Recognition of a NadR/Ttd14 AAA domain by a nanobody

The site on this bacterial NadR/Ttd14 AAA domain-containing protein posed a problem of mixed chemistry. Its helices and loops set acidic and basic side chains among nonpolar ones, so a binder had to cover greasy surface while compensating any charges it took out of water. All structures and outcomes here were computed, and none was measured.

Target sequence: MRNRIASRHVVISGCSGGGKSTLLVELRRRGFETVEEPGRRIVEEELRGDGRALPWIDLEVFARRAIKVAAADRARMRRTEGWVFFDRGLLDAAVALEHASGVPVSETLSGHDRFHRQVFLTPLWPEIYHRDSERQQDLREGAAEYHRLVLAFDRLGYEPVILPKLNTTARADFVLNTLA

Starting nanobody sequence: QVQLVESGGGVVQTGDSLMLSCTVSGHISDDYLLGWFRQTPRKQREFVAAIRASGDKAIYGNSVKGRFTVSRDNAKNMVYLRMNSLKPEDTAVYFCAVYNPDNLSWSGPATFAYWGQGTQVTVSS

Predicted structure:
Amino acid sequence: MRNRIASRHVVISGCSGGGKSTLLVELRRRGFETVEEPGRRIVEEELRGDGRALPWIDLEVFARRAIKVAAADRARMRRTEGWVFFDRGLLDAAVALEHASGVPVSETLSGHDRFHRQVFLTPLWPEIYHRDSERQQDLREGAAEYHRLVLAFDRLGYEPVILPKLNTTARADFVLNTLA
Amino acid sequence: QVQLVESGGGVVQTGDSLMLSCTVSGHISDDYLLGWFRQTPRKQREFVAAIRASGDKAIYGNSVKGRFTVSRDNAKNMVYLRMNSLKPEDTAVYFCAVYNPDNLSWSGPATFAYWGQGTQVTVSS
């Protein structure tokens, strides 16, 4: 069976708040195509309406919308020659849908081309707060999302590459050196 | 880094009004959301309301639409929740929370990254 390798479509995912968007800005400044996070665009659209697809209101509807947006983003980048960097995307949306509704990630991804084998992840930060048990439960849910992503990427045969805790320029160097 | 402190909770009767306040410390960009969630024992946190830090857009949960109003005082770095026509079903711990678009987590309430410690509202029959 032919191995579907080497889309030059590279996913940057991982823990929220880890500097993904500033890294994507730097990669674009260096001349690479980048794709803005689908979730941010969906949230902005929903804030202009009734909010039914906001992830804190209905995660399943959000995830299904994110799948459509991410697939369209990928189609638009199909003919780009160099590396294309995605700030989250189809893989992340499939993981969110599985969490929200139980639809398997493999089912959602069926018929979609693979991304580049290496997936870059912003690191899981230590718990920011040592607060009462309720606040710790909310931080644990965010960490749980990170762990679901890591497990899913591994199950799908991707190689997770943890981004170092460095400034944006050094992170962009690390990414490009790893891909070279 | 953002810190949140709620105040204004208490015991009221059905039909009463109450205003909750949240003092926000730290840097807040205009595209952040400042919001309120509530939680009863053994239930997941329910979204109540949120407003842009700029103050120009508010979103409400279905159970509170028309009764609750979220507002912001930029000068004092405060967000408020005015609760009118209170019902026993509104009894909960109310949490102030902040969403930063750069920290978007694709998870339910945990999409809001910063949380206060909560204030109790109890509505008597």

Residues are numbered sequentially along each chain, without an antibody numbering scheme. Edited residues belong to the binder, and their contact partners to the target. Each mutant was made from the baseline, the best design up to that point, and compared with it.

The first mutant changed Ser107 to Arg, Gly108 to Ile, Phe112 to Leu and Tyr114 to Arg, all in CDR3, the third binding loop. Phe112 had packed against target Trp56, Ser107 and Gly108 had only grazed the target, and Tyr114 had no lasting partner. The predicted effect on binding was strongly unfavorable. No reliable placement emerged, so neither new contacts nor a culprit could be identified.

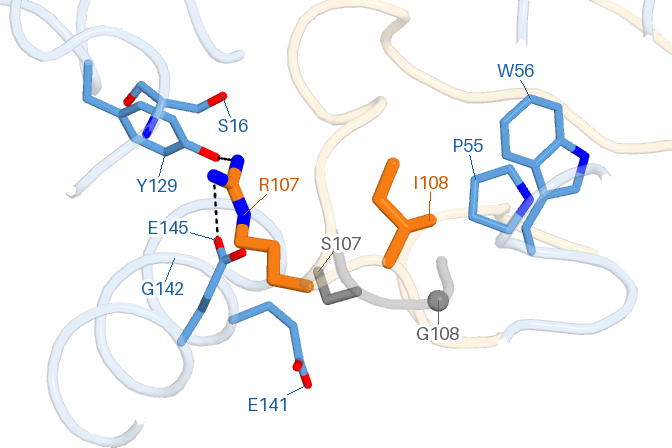
Ser107 to Arg and Gly108 to Ile near target Trp56, Glu141 and Glu145, with old side chains gray, new ones orange and target residues blue. Dashes in these pictures mark polar contacts in a single prediction; the description keeps to bonds found in a majority of the models.

Trp106 to Gln replaced a CDR3 ring lodged among target Glu37, Pro38, Gly39, Phe62, Ala66, Arg88, Asp92, Ala93 and Ala96. The mutant was predicted to hold on far more loosely than the baseline. Gln kept only the Phe62 contact and a backbone hydrogen bond to Glu145, and binder Arg52 lost its salt bridge to Glu44. A smaller, polar side chain probably could not fill this pocket.

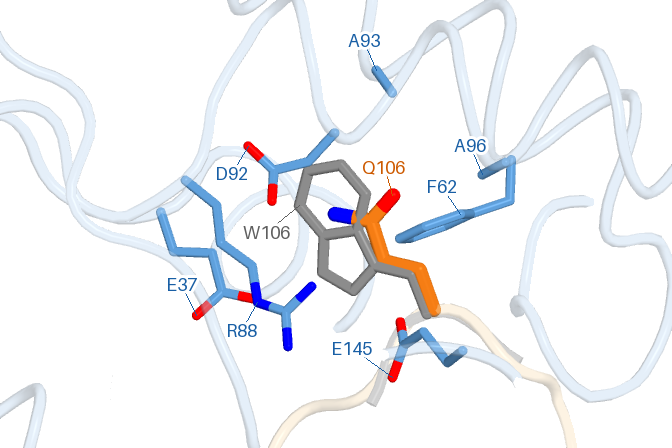
Trp106 to Gln among target Phe62, Arg88, Asp92 and Ala96.

Tyr99 to Arg and Ser105 to Lys altered CDR3 residues that had, respectively, packed on Val43 and Trp56 and hydrogen-bonded to Glu145. Computed binding was on a par with the baseline. Arg99 retained Trp56 but lost Val43, while Lys105 traded Glu145 for a salt bridge to Asp138. Gains and losses may have cancelled, and neither edit was kept.

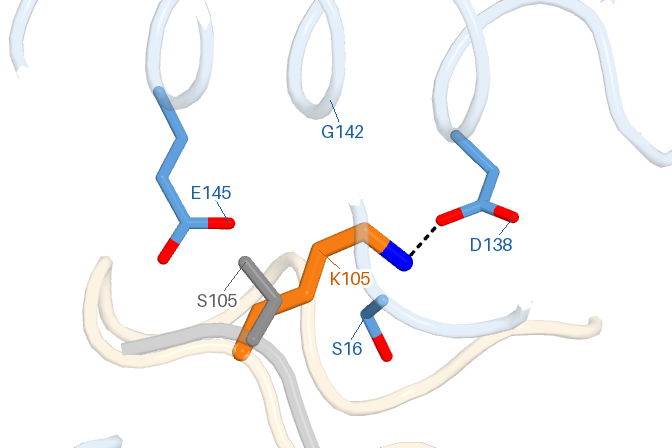
Ser105 to Lys near target Asp138, Gly142 and Glu145.

Phe112 to Ile, alone, changed a side chain resting on target Trp56. Binding was expected to be much poorer. Ile still reached Trp56, but the nanobody shifted, and its Leu33 and Phe47 both lost that residue. The flat phenyl ring apparently organized the surrounding cluster in a way that a branched side chain could not.

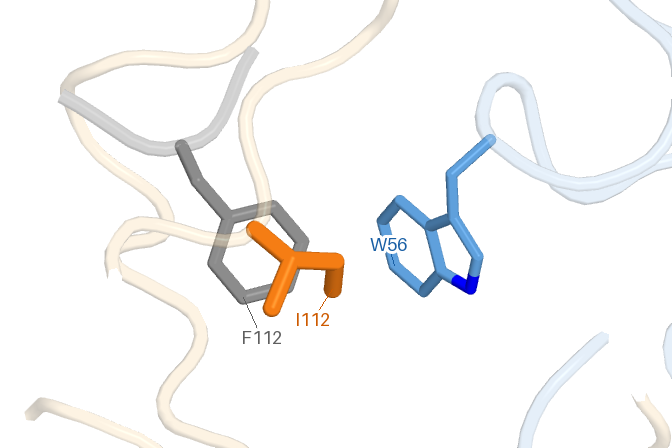
Phe112 to Ile beside target Trp56.

The next mutant combined Arg52 to Val in CDR2 with Asp102 to Gln, Leu104 to Lys and Tyr114 to Phe. Arg52 and Asp102 had formed salt bridges to Glu44 and Arg40, Leu104 had covered Gly39 and Val43, and Tyr114 had no steady contact. The modelled complex appeared less stable than the baseline. Both bridges vanished, and Lys104 turned toward Ser16, Ser21 and Glu37. Its new polar contacts probably did not repay the lost charge pairs and packing.

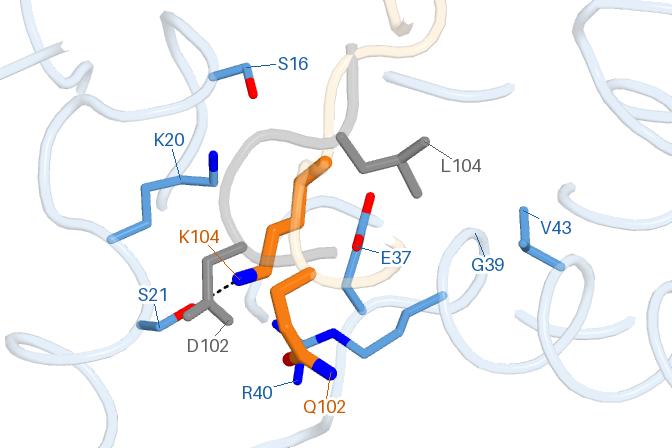
Leu104 to Lys and Asp102 to Gln near target Ser21, Glu37, Arg40 and Val43.

Ile59 to Met in CDR2 accompanied Asn103 to Pro in CDR3. Ile59 had leaned on Leu47, and Asn103 had hydrogen-bonded to Ser16 and Gly17. The computed outcome was sharply negative for binding, with no dependable arrangement of the complex. Proline lacks a backbone NH and restricts loop shape, which may have mattered, but the edits were not separated.

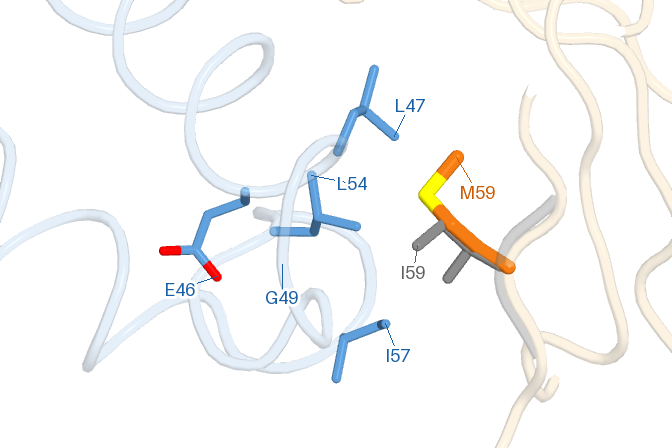
Ile59 to Met near target Leu47 and Ile57, with the mutant laid onto the earlier design's pose.

Ala110 to Asp put a charge on a CDR3 residue lying against target Glu141. The predicted effect on binding was neutral, and the baseline stood. Asp kept that contact despite the like charges of Asp138 and Glu141, perhaps because water softened the repulsion.

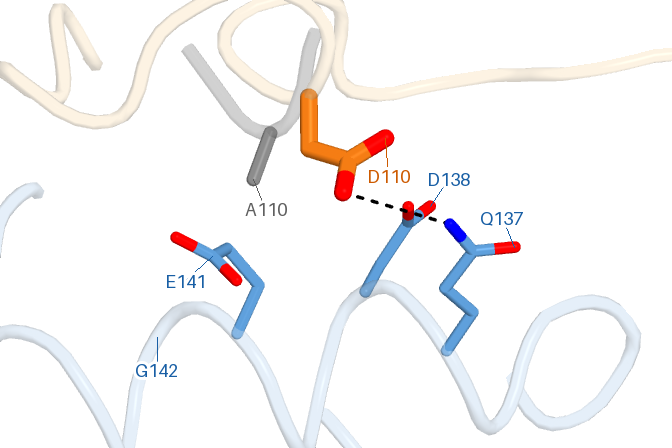
Ala110 to Asp beside target Asp138 and Glu141.

Asp102 to Glu and Asn103 to Phe altered the Arg40 salt bridge and the neighboring contact with Ser16 and Gly17. This mutant was predicted to grip more tightly and became the baseline. Glu102 kept the bridge and added hydrogen bonds to Ser21 and the Gly17 backbone. Phe103 retained a backbone bond to Ser16 and packed on Gly17 and Asp132, although binder Ser105 lost its bond to Glu145. The longer acid and broader ring probably fitted this region better, but their shares were unknown.

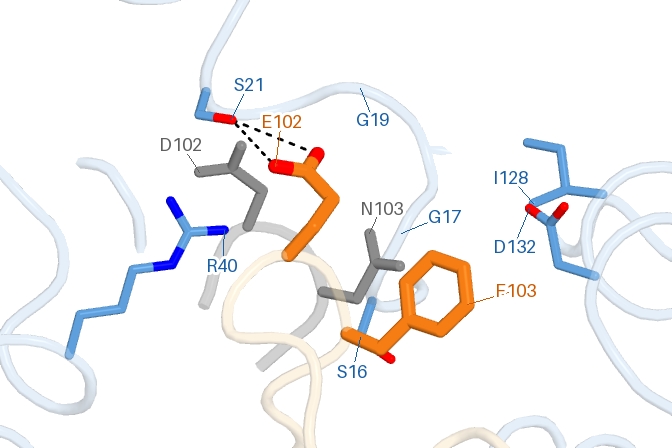
Asn103 to Phe and Asp102 to Glu near target Gly17, Ser21, Arg40 and Asp132.

Tyr99 to Arg, Glu102 to Arg, Phe103 to Asp and Leu104 to Tyr came together. The old residues had met Val43 and Trp56, bridged to Arg40, covered Gly17, and packed on Gly39, Arg40 and Val43, respectively. Computed binding showed a loss relative to the baseline. Arg102 scarcely reached Arg40, Asp103 stayed on Gly17, and both Arg99 and Tyr104 left Val43. Charge reversal and lost nonpolar cover were plausible contributors.

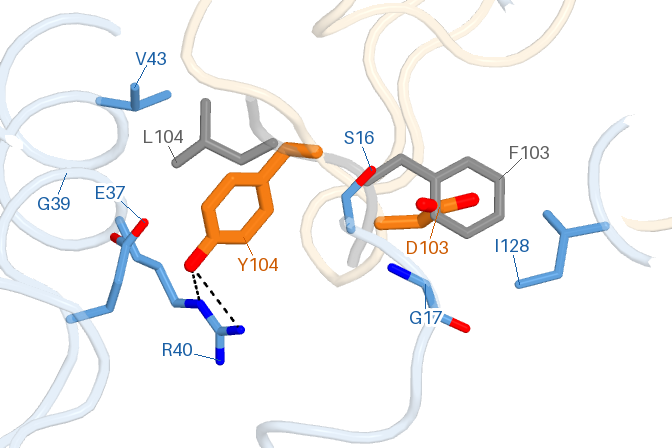
Leu104 to Tyr and Phe103 to Asp near target Gly17, Glu37, Arg40 and Val43.

Another mutant carried Ser107 to Trp, Gly108 to Val, Thr111 to Ile and Phe112 to Thr. Ser107 had hydrogen-bonded to Arg148, Gly108 had brushed Trp56, and the other two had packed on it. Binding was expected to be far poorer, and no trustworthy complex resulted. Removing the ring at 112 may have sufficed, though added bulk could also have distorted the loop.

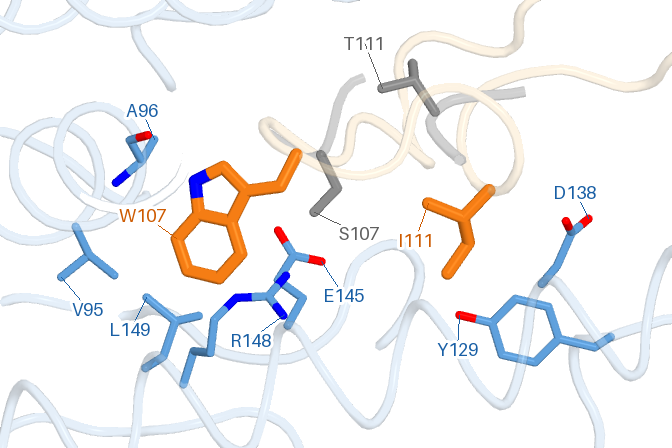
Ser107 to Trp and Thr111 to Ile near target Tyr129, Glu145 and Arg148.

Leu104 to Tyr was then made alone, replacing the side chain over Gly39, Arg40 and Val43. The modelled complex appeared less stable than the baseline. Tyr hydrogen-bonded to Ser16, Glu37 and Arg40 but left Gly39 and Val43, while binder Pro101 and Phe103 lost backbone bonds to the target. A compact aliphatic side chain seemed to suit this patch better than a polar ring.

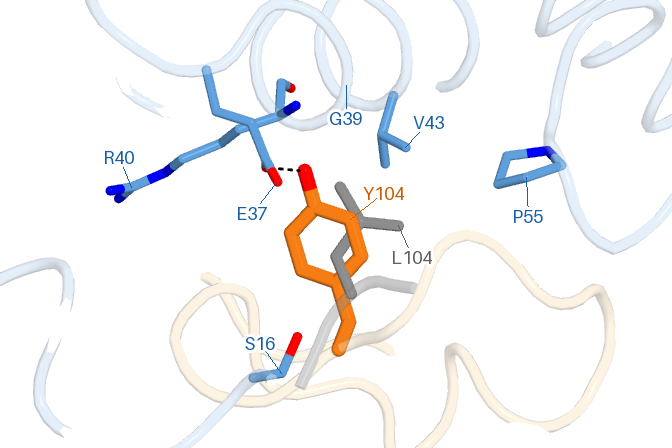
Leu104 to Tyr near target Glu37, Gly39, Arg40 and Val43.

Lys57 to Asp in CDR2 was combined with Leu104 to Lys, Trp106 to Thr and Ala110 to Lys. Lys57 had touched Leu47 and the Gly49 backbone, Leu104 had covered Val43, Trp106 had filled its pocket, and Ala110 had met Glu141. The computed outcome was heavily negative for binding. No credible placement was found, consistent with the earlier cost of replacing Trp106, though no edit was isolated.

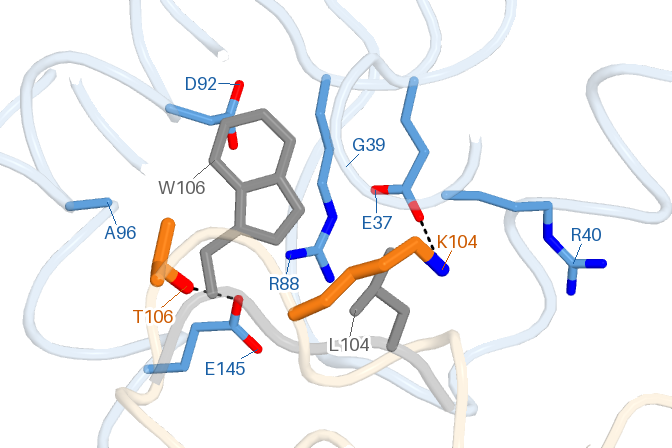
Trp106 to Thr and Leu104 to Lys near target Glu37, Arg40, Arg88 and Asp92.

Ser54 to Gly and Lys57 to Arg in CDR2 joined Pro109 to Ala and Ala113 to Pro in CDR3. Only Lys57 had made firm contacts, with Leu47 and Gly49. The predicted effect on binding was favorable, and all four edits entered the baseline. Arg57 packed on Arg48 and Ala109 on Glu141, while the binder's framework Arg45 gained a salt bridge to Asp138. Binder Ala110 and Thr111 lost their packing. The loops may have settled differently, but no single edit could be credited.

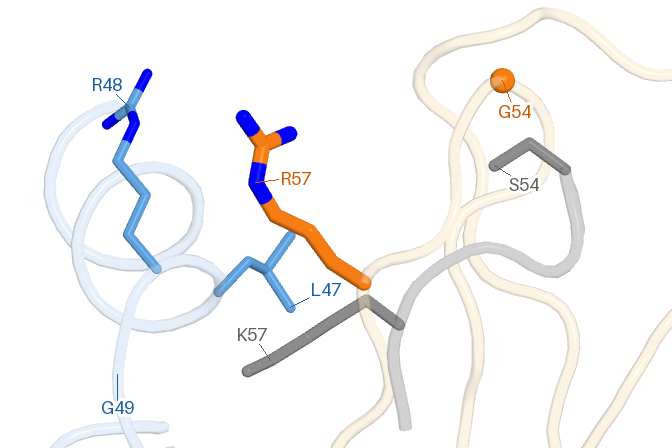
Lys57 to Arg and Ser54 to Gly near target Leu47, Arg48 and Gly49.

Asn100 to Asp changed a CDR3 residue with no lasting target contact. The mutant was predicted to hold on more tightly and became the baseline. Asp100 had no steady partner either, so the contacts did not explain the gain.

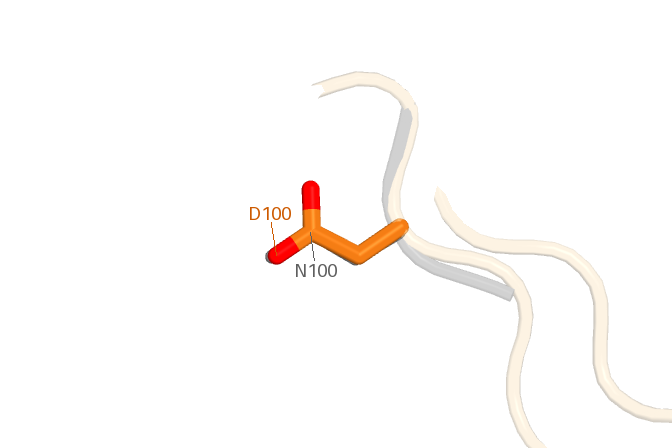
Asn100 to Asp, with no target residue close enough to be drawn.

Leu104 to Pro and Thr111 to Ala replaced the cover on Gly39, Arg40 and Val43 and a residue that now only skimmed the target. Computed binding showed a large loss against the baseline. Ala111 packed on Trp56, but Pro104 lay by Ser16 and Glu37, and binder Glu102, Phe103 and Ala109 each lost a contact. Proline may have both uncovered Val43 and bent the loop, although it was not tried alone.

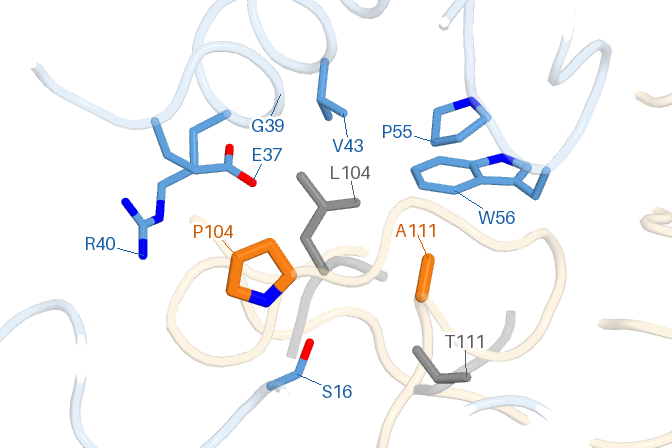
Leu104 to Pro and Thr111 to Ala near target Glu37, Val43 and Trp56.

The best design therefore carried Ser54 to Gly, Lys57 to Arg, Asn100 to Asp, Asp102 to Glu, Asn103 to Phe, Pro109 to Ala and Ala113 to Pro. It was predicted to bind far better than the starting nanobody, through a confidently modelled interface.

Final nanobody sequence: QVQLVESGGGVVQTGDSLMLSCTVSGHISDDYLLGWFRQTPRKQREFVAAIRAGGDRAIYGNSVKGRFTVSRDNAKNMVYLRMNSLKPEDTAVYFCAVYDPEFLSWSGAATFPYWGQGTQVTVSS

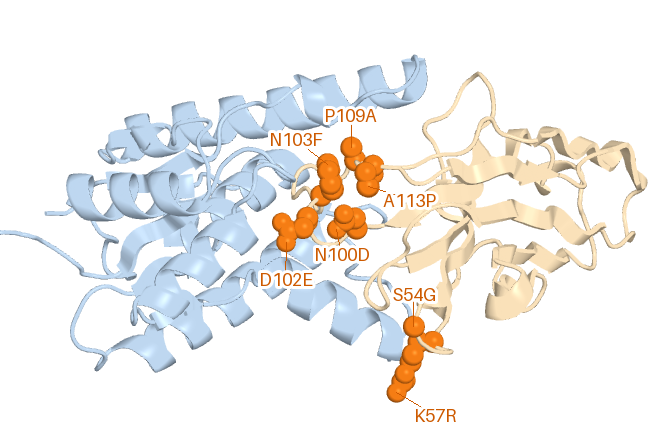
The whole final complex, with the target pale blue, the binder pale orange and side chains that differ from the start as orange spheres.

The predictions favored a binder built around three nonpolar contacts: a large aromatic Trp106 in the pocket by target Phe62, an aliphatic Leu104 over Gly39 and Val43, and a Phe112 ring on Trp56, alongside the binder's Leu33, Phe37, Phe47 and Tyr99. Around these lay complementary charges, with binder Glu102 facing Arg40, Arg52 facing Glu44, and Arg45 facing Glu134 and Asp138. Glu102 was favored together with Phe103, and Asp100 for reasons unseen. The predictions argued against shrinking Trp106, removing the ring at 112 or trading the packing of Leu104 for polar contacts. Less certainly, because these edits came in groups, they disfavored losing the acid at 102, proline at 103 or 104, and bulk at 107 and 108.